Side-chain swaps in a minibinder against a phage integrase SAM-like domain

The target is a phage integrase SAM-like domain-containing protein from Chromohalobacter beijerinckii.

Target sequence: MYDVSFLELVSRYAADKHLRPKSVSTYTAVVRLFRRYLGHEAYPSMVTRPMVIEWRTSIIRTPARPDGITEASWNNYVRHLKALYNFGIKHQLIACSHNPFLEVSVKQPKAPKKSLQPLQR

Starting minibinder: SEEERRKIEEGFNQFDQVIIRLNIIQEAEEAGEEEEDEEGRETEDDEAFFASFKKRAAAIMEMKSDSPELRALRERFKAAVAADELVMQVLSQ

All structures and binding changes described here were computed, not observed in experiments.

The first variant made the swap N23->R in the binder's first helix and was predicted to bind far worse than the start. N23 had hydrogen-bonded to target S25 and T26, whereas arginine could not be placed with confidence. A long, charged side chain probably fit poorly against these small hydroxyl groups.

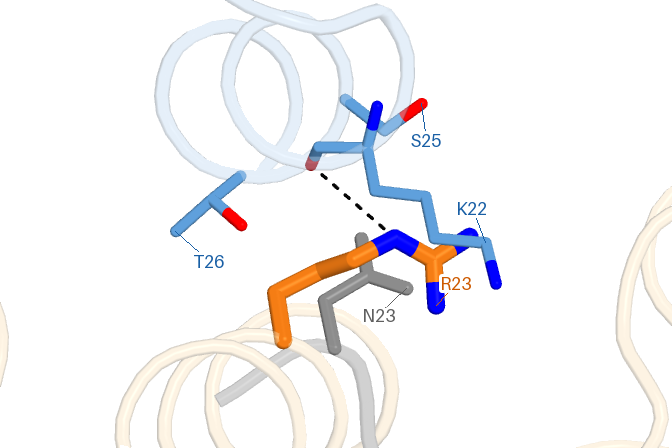
N23->R near target K22, S25 and T26, with the old side chain gray, the new one orange and target residues blue. Throughout, dashed lines are the polar contacts of just the one model drawn; the text counts only contacts that most of the models share.

D45->F, in the second helix, left predicted binding about the same. The aspartate had formed a salt bridge with target R61 and rested against target T70, while phenylalanine found no lasting partner. The binder shifted and its D46 took over the bridge, which may have offset the loss. The start remained the working design.

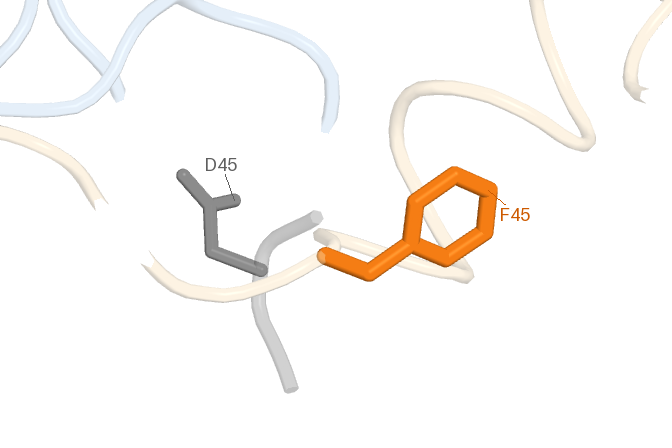
D45->F, with the old binder overlaid on the new pose and no target residue close enough to draw.

The loop swap E39->K also scored about level with the start and was not kept. The glutamate had no stable contact, and lysine only grazed target R79, so reversing the charge apparently had little to disrupt in this pose.

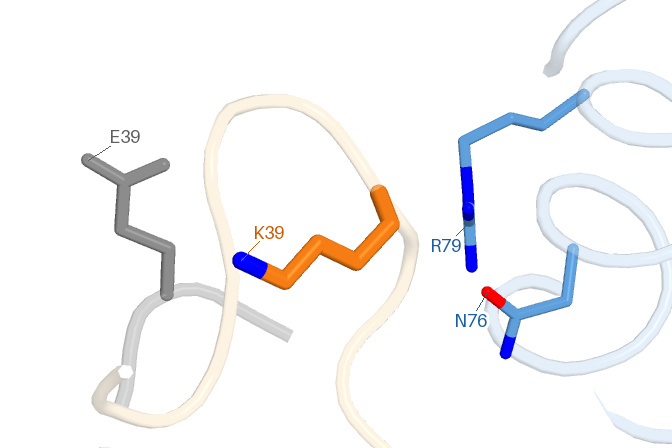
E39->K near target N76 and R79, with the old binder overlaid on the new pose.

With E42->L, in the same loop, the predicted effect was large and positive. Glutamate had brushed target T70 and A72, and leucine brushed target L116 instead. The binder also shifted: its E39 gained a hydrogen bond to target N76 and a salt bridge with target R79, and its F49 settled against target I69, although its F12 left target R36. The benefit probably came more from this repositioning than from leucine's own light contact. This variant became the working design.

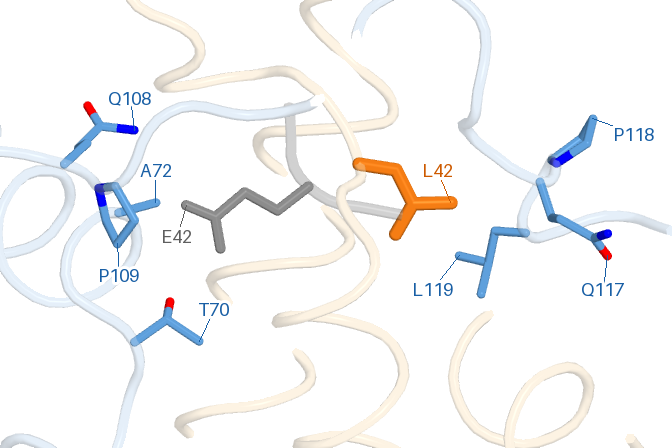
E42->L, with target residues including T70, A72, P118 and L119.

Q17->N, in the first helix, scored far below the working design. Like glutamine, asparagine lay against target L33 and I69, and it even added a hydrogen bond to target Y77. The contacts do not explain the loss, though the shorter side chain may have placed its amide less comfortably among these nonpolar neighbors.

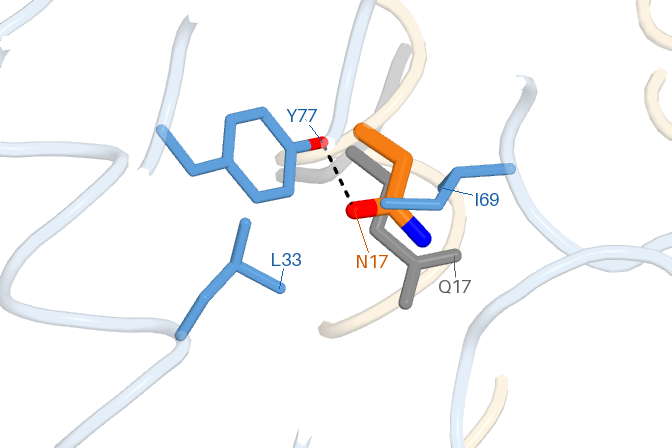
Q17->N with target L33, I69 and Y77.

The loop variant T43->L was predicted to bind much worse. Threonine had packed against target A111, but leucine held no contact. The pose changed, separating binder E39 from target N76 and R79, and binder I20 from target L33. The small, branched threonine may have supported a loop shape that leucine could not.

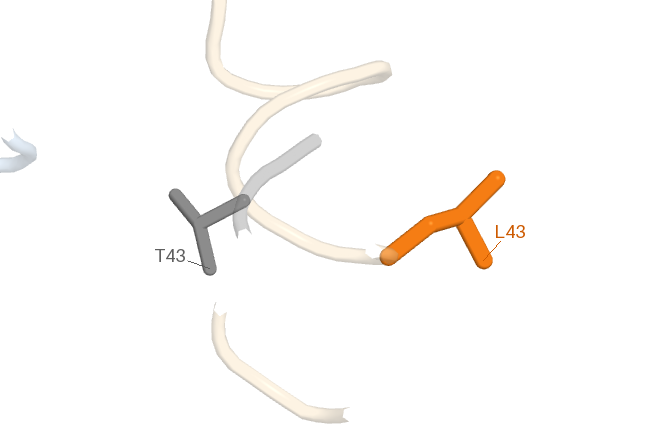
T43->L, with the old binder overlaid on the new pose and no target residue within drawing range.

For L22->F, in the first helix, the predicted effect was strongly negative. Both side chains packed against target L119, so the contacts offer no clear cause. The rigid ring may have been too bulky for this site.

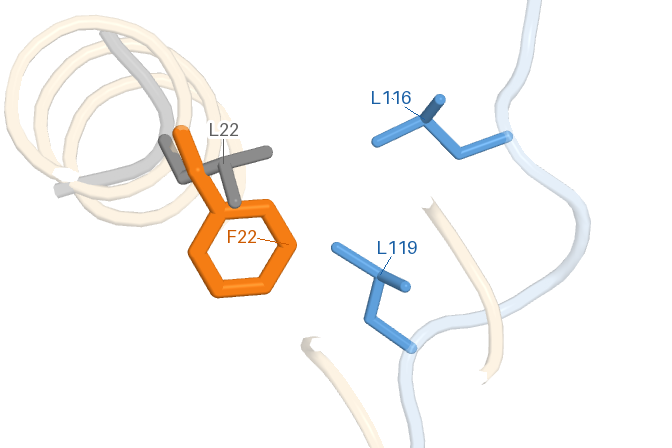
L22->F with target L116 and L119.

Next door, R21->V scored below the working design. Arginine had hydrogen-bonded to target N76, while valine, short and unable to donate such a bond, only skimmed target S73. Binder E39 also lost its bond to target N76, and binder R56 its salt bridge with target D67. Losing these polar links plausibly accounted for the drop.

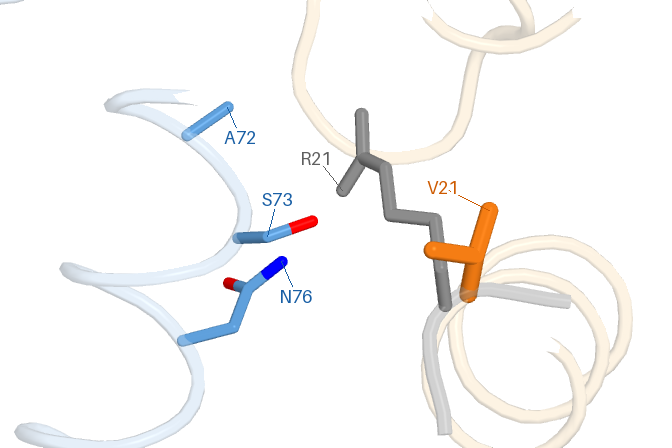
R21->V with target A72, S73 and N76.

E30->V, farther along that helix, was predicted to bind worse. Neither residue kept a steady hold on the target, leaving the result unexplained by direct contacts. Valine's weaker preference for helices, or the loss of negative charge near target R20, may have contributed.

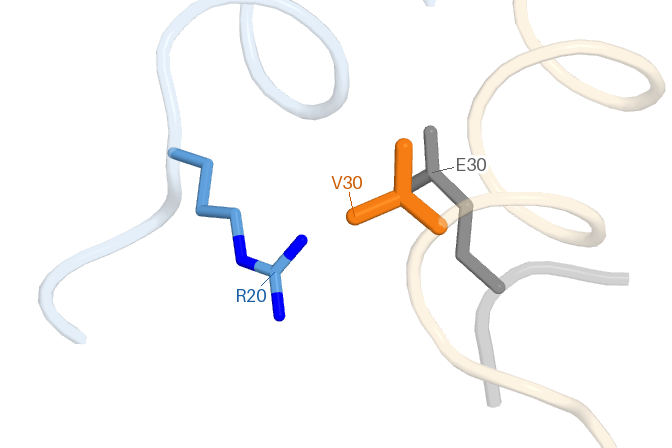
E30->V with target R20.

N23->S scored far below the working design. Asparagine had packed against target K22 and hydrogen-bonded to target T26, and serine kept only the hydrogen bond. Since both a longer and a shorter replacement fared badly, the position seemed to need asparagine's particular size and amide group.

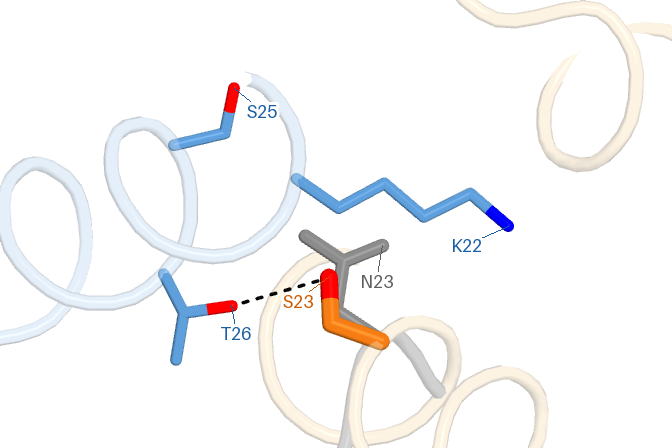
N23->S with target K22, S25 and T26.

The swap Q26->P, in the first helix, had a large negative predicted effect. Glutamine had hydrogen-bonded to target K22, and the proline variant gave no reliable pose. Proline lacks the backbone NH that a helix needs, so it probably distorted the main binding helix as well as removing that bond.

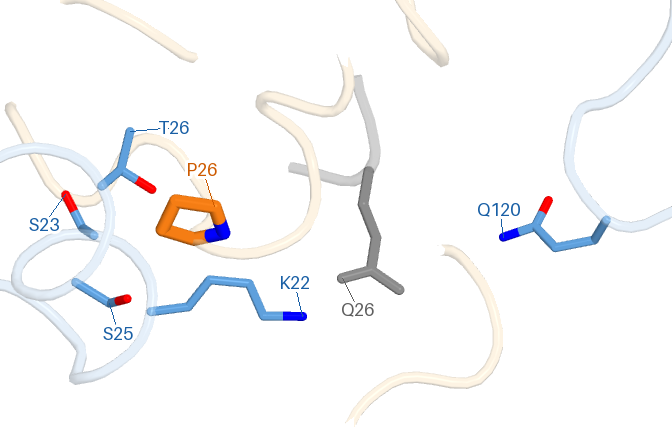
Q26->P overlaid on the earlier design's pose, with target residues including K22, S23, S25 and T26.

Back in the loop, L42->S was predicted to bind worse. Leucine's light touch on target L116 disappeared and the binder moved, losing the contacts of its I20 with target L33 and of its I24 and E39 with target N76. As leucine outperformed both glutamate and serine, a sizeable nonpolar side chain here probably helped set the pose.

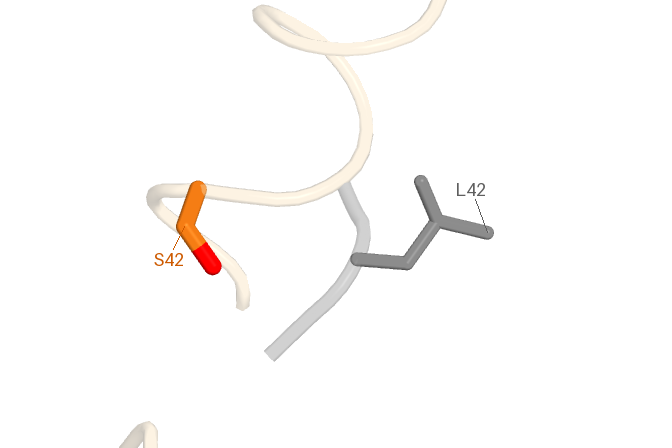
L42->S, with the old binder overlaid on the new pose and no target residue near enough to show.

Q17->E scored far below the working design. Glutamate still lay against target L33 and I69, but binder I20 lost touch with target L33, and binder R76 sat near the like charges of target R32 and R36. A charge is costly to bury beside nonpolar groups. Together with the asparagine result, this suggested that both glutamine's length and its neutrality mattered.

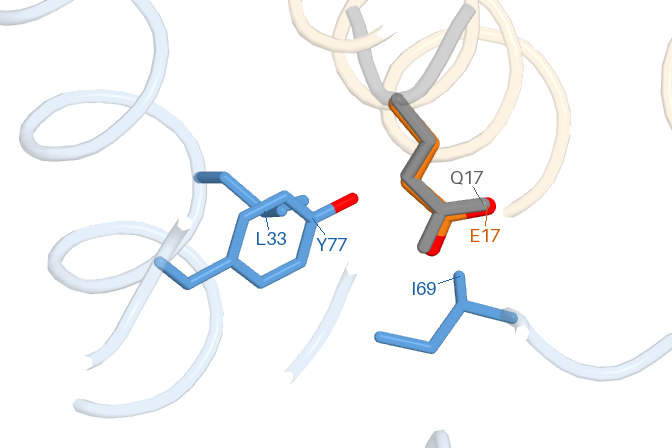
Q17->E with target L33, I69 and Y77.

The variant F49->M, in the second helix, was predicted to bind better. Phenylalanine had lain across target D67, G68 and I69, whereas methionine made no persistent contact. The binder shifted, bringing its D16 against target A29, its D45 against target T70 and its E27 into a hydrogen bond with target S23, while its I20 and I24 left target L33 and N76, respectively. Removing the ring may have let the binder seat more favorably. This became the working design, now carrying L42 and M49.

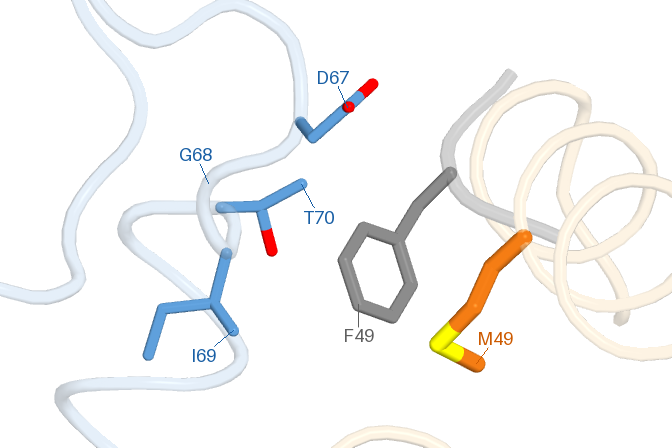
F49->M with target D67, G68, I69 and T70.

For I20->L, in the middle of the first helix, the predicted effect was sharply negative. Isoleucine had nestled among target T26, A29, V30 and Y77, and leucine retained only V30 and Y77. The pose moved, costing contacts at binder N13, Q17 and N23. These two side chains are isomers, so the patch appeared to select for branching pattern as well as hydrophobicity.

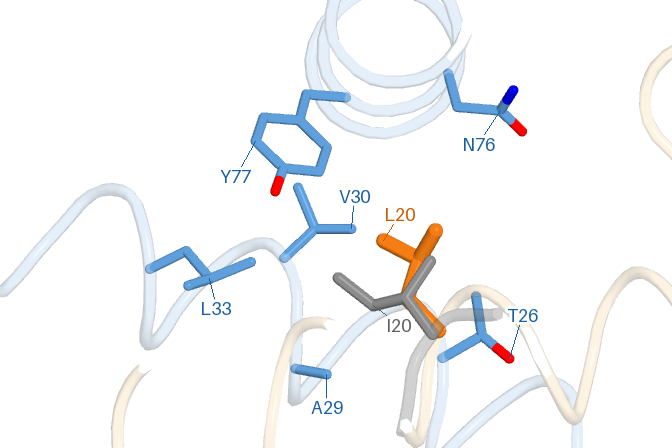
I20->L with target T26, A29, V30, L33, N76 and Y77.

E39->W scored below the working design. The loop glutamate had hydrogen-bonded to target N76 and paired with target R79, while tryptophan merely grazed target A72 and N76 in a shifted pose. The earlier lysine swap had been tolerated before those bonds formed, suggesting that glutamate became valuable only once the loop was positioned to use it.

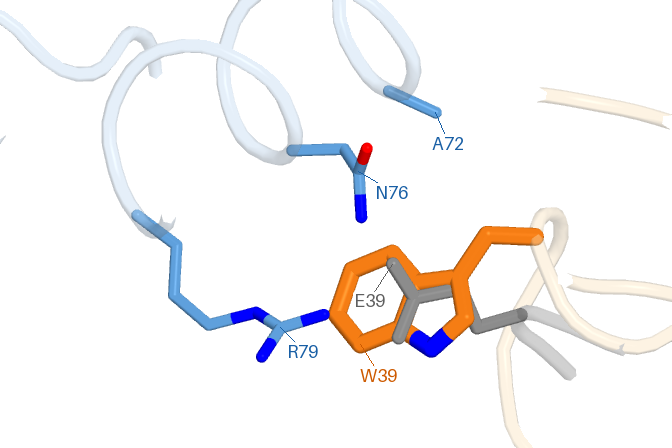
E39->W with target A72, N76 and R79.

N13->D, early in the first helix, made no appreciable difference to predicted binding and was not carried forward. Aspartate kept the packing against target L33 and turned the hydrogen bond to target R36 into a salt bridge. The cost of stripping water from the new charge may have canceled the added attraction.

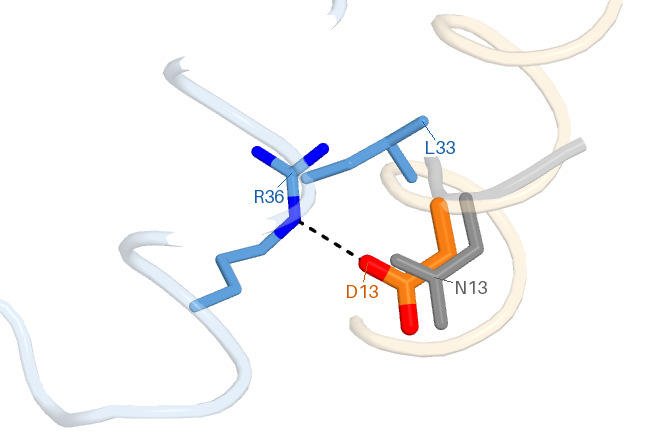
N13->D with target L33 and R36.

With the loop swap E38->D, the predicted effect was neutral, and the working design stood. Neither acid had a regular partner on the target, so shortening the side chain probably had little to disturb.

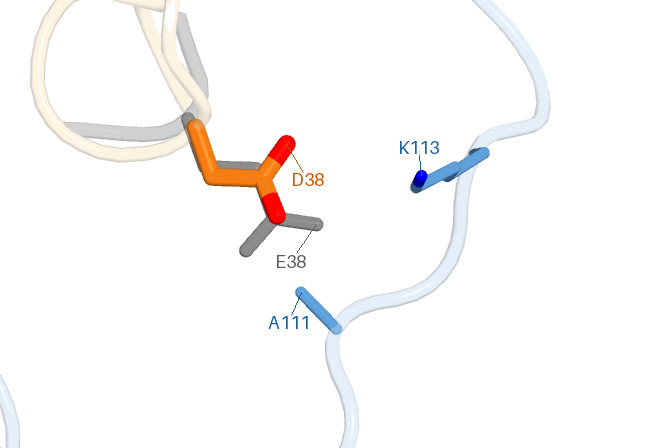
E38->D with target A111 and K113.

E27->Q, in the first helix, scored about even with the working design and was not adopted. Glutamine still packed against target K22 and hydrogen-bonded to the side chain of target S23, losing only the bond to that serine's backbone. The negative charge seemed dispensable here.

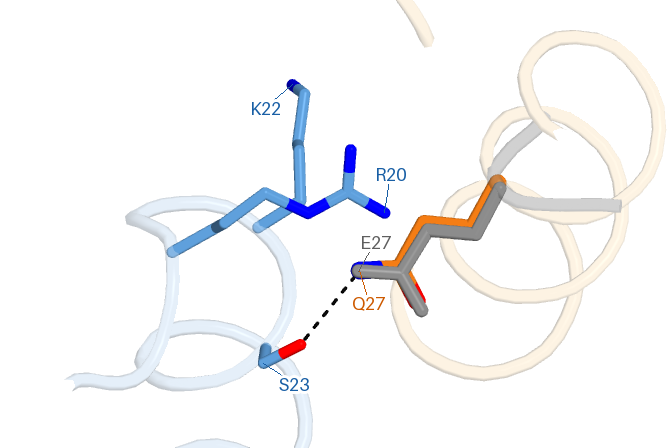
E27->Q with target R20, K22 and S23.

The best design overall combined E42->L and F49->M. It was predicted to bind far better than the start, with a confidently modelled interface.

Final minibinder: SEEERRKIEEGFNQFDQVIIRLNIIQEAEEAGEEEEDEEGRLTEDDEAMFASFKKRAAAIMEMKSDSPELRALRERFKAAVAADELVMQVLSQ

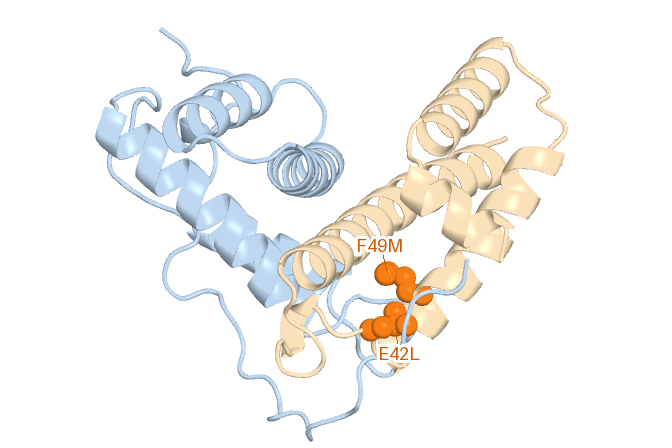
The final complex, with the target pale blue, the binder pale orange and the side chains that differ from the start as orange spheres.

For this target, the predictions favor a binding helix with closely fitted side chains. At its center, binder position 20 wants isoleucine against target T26, A29, V30 and Y77. Position 17 wants neutral glutamine against target L33 and I69, and position 23 wants asparagine for bonds to target S25 and T26. Binder R21, L22 and Q26 are also best retained. Toward the ends there is more freedom: asparagine or aspartate at 13 can engage target R36, and glutamate or glutamine at 27 can engage target S23. Binder D16 bridges target R32 and R36, though it was never swapped.

Beyond that helix, the predictions favor glutamate at binder position 39 for target N76 and R79, leucine at 42, threonine at 43, and methionine over phenylalanine at 49. Binder D45 pairs with target R61, although a neighboring acid could substitute in the starting design. Both improvements seemed to act by repositioning the binder, since neither new side chain made substantial contact itself. The predictions argue against proline or valine at the helix positions where they were tried, extra bulk at 22 and 43, and even conservative-looking swaps at 17, 20 and 23.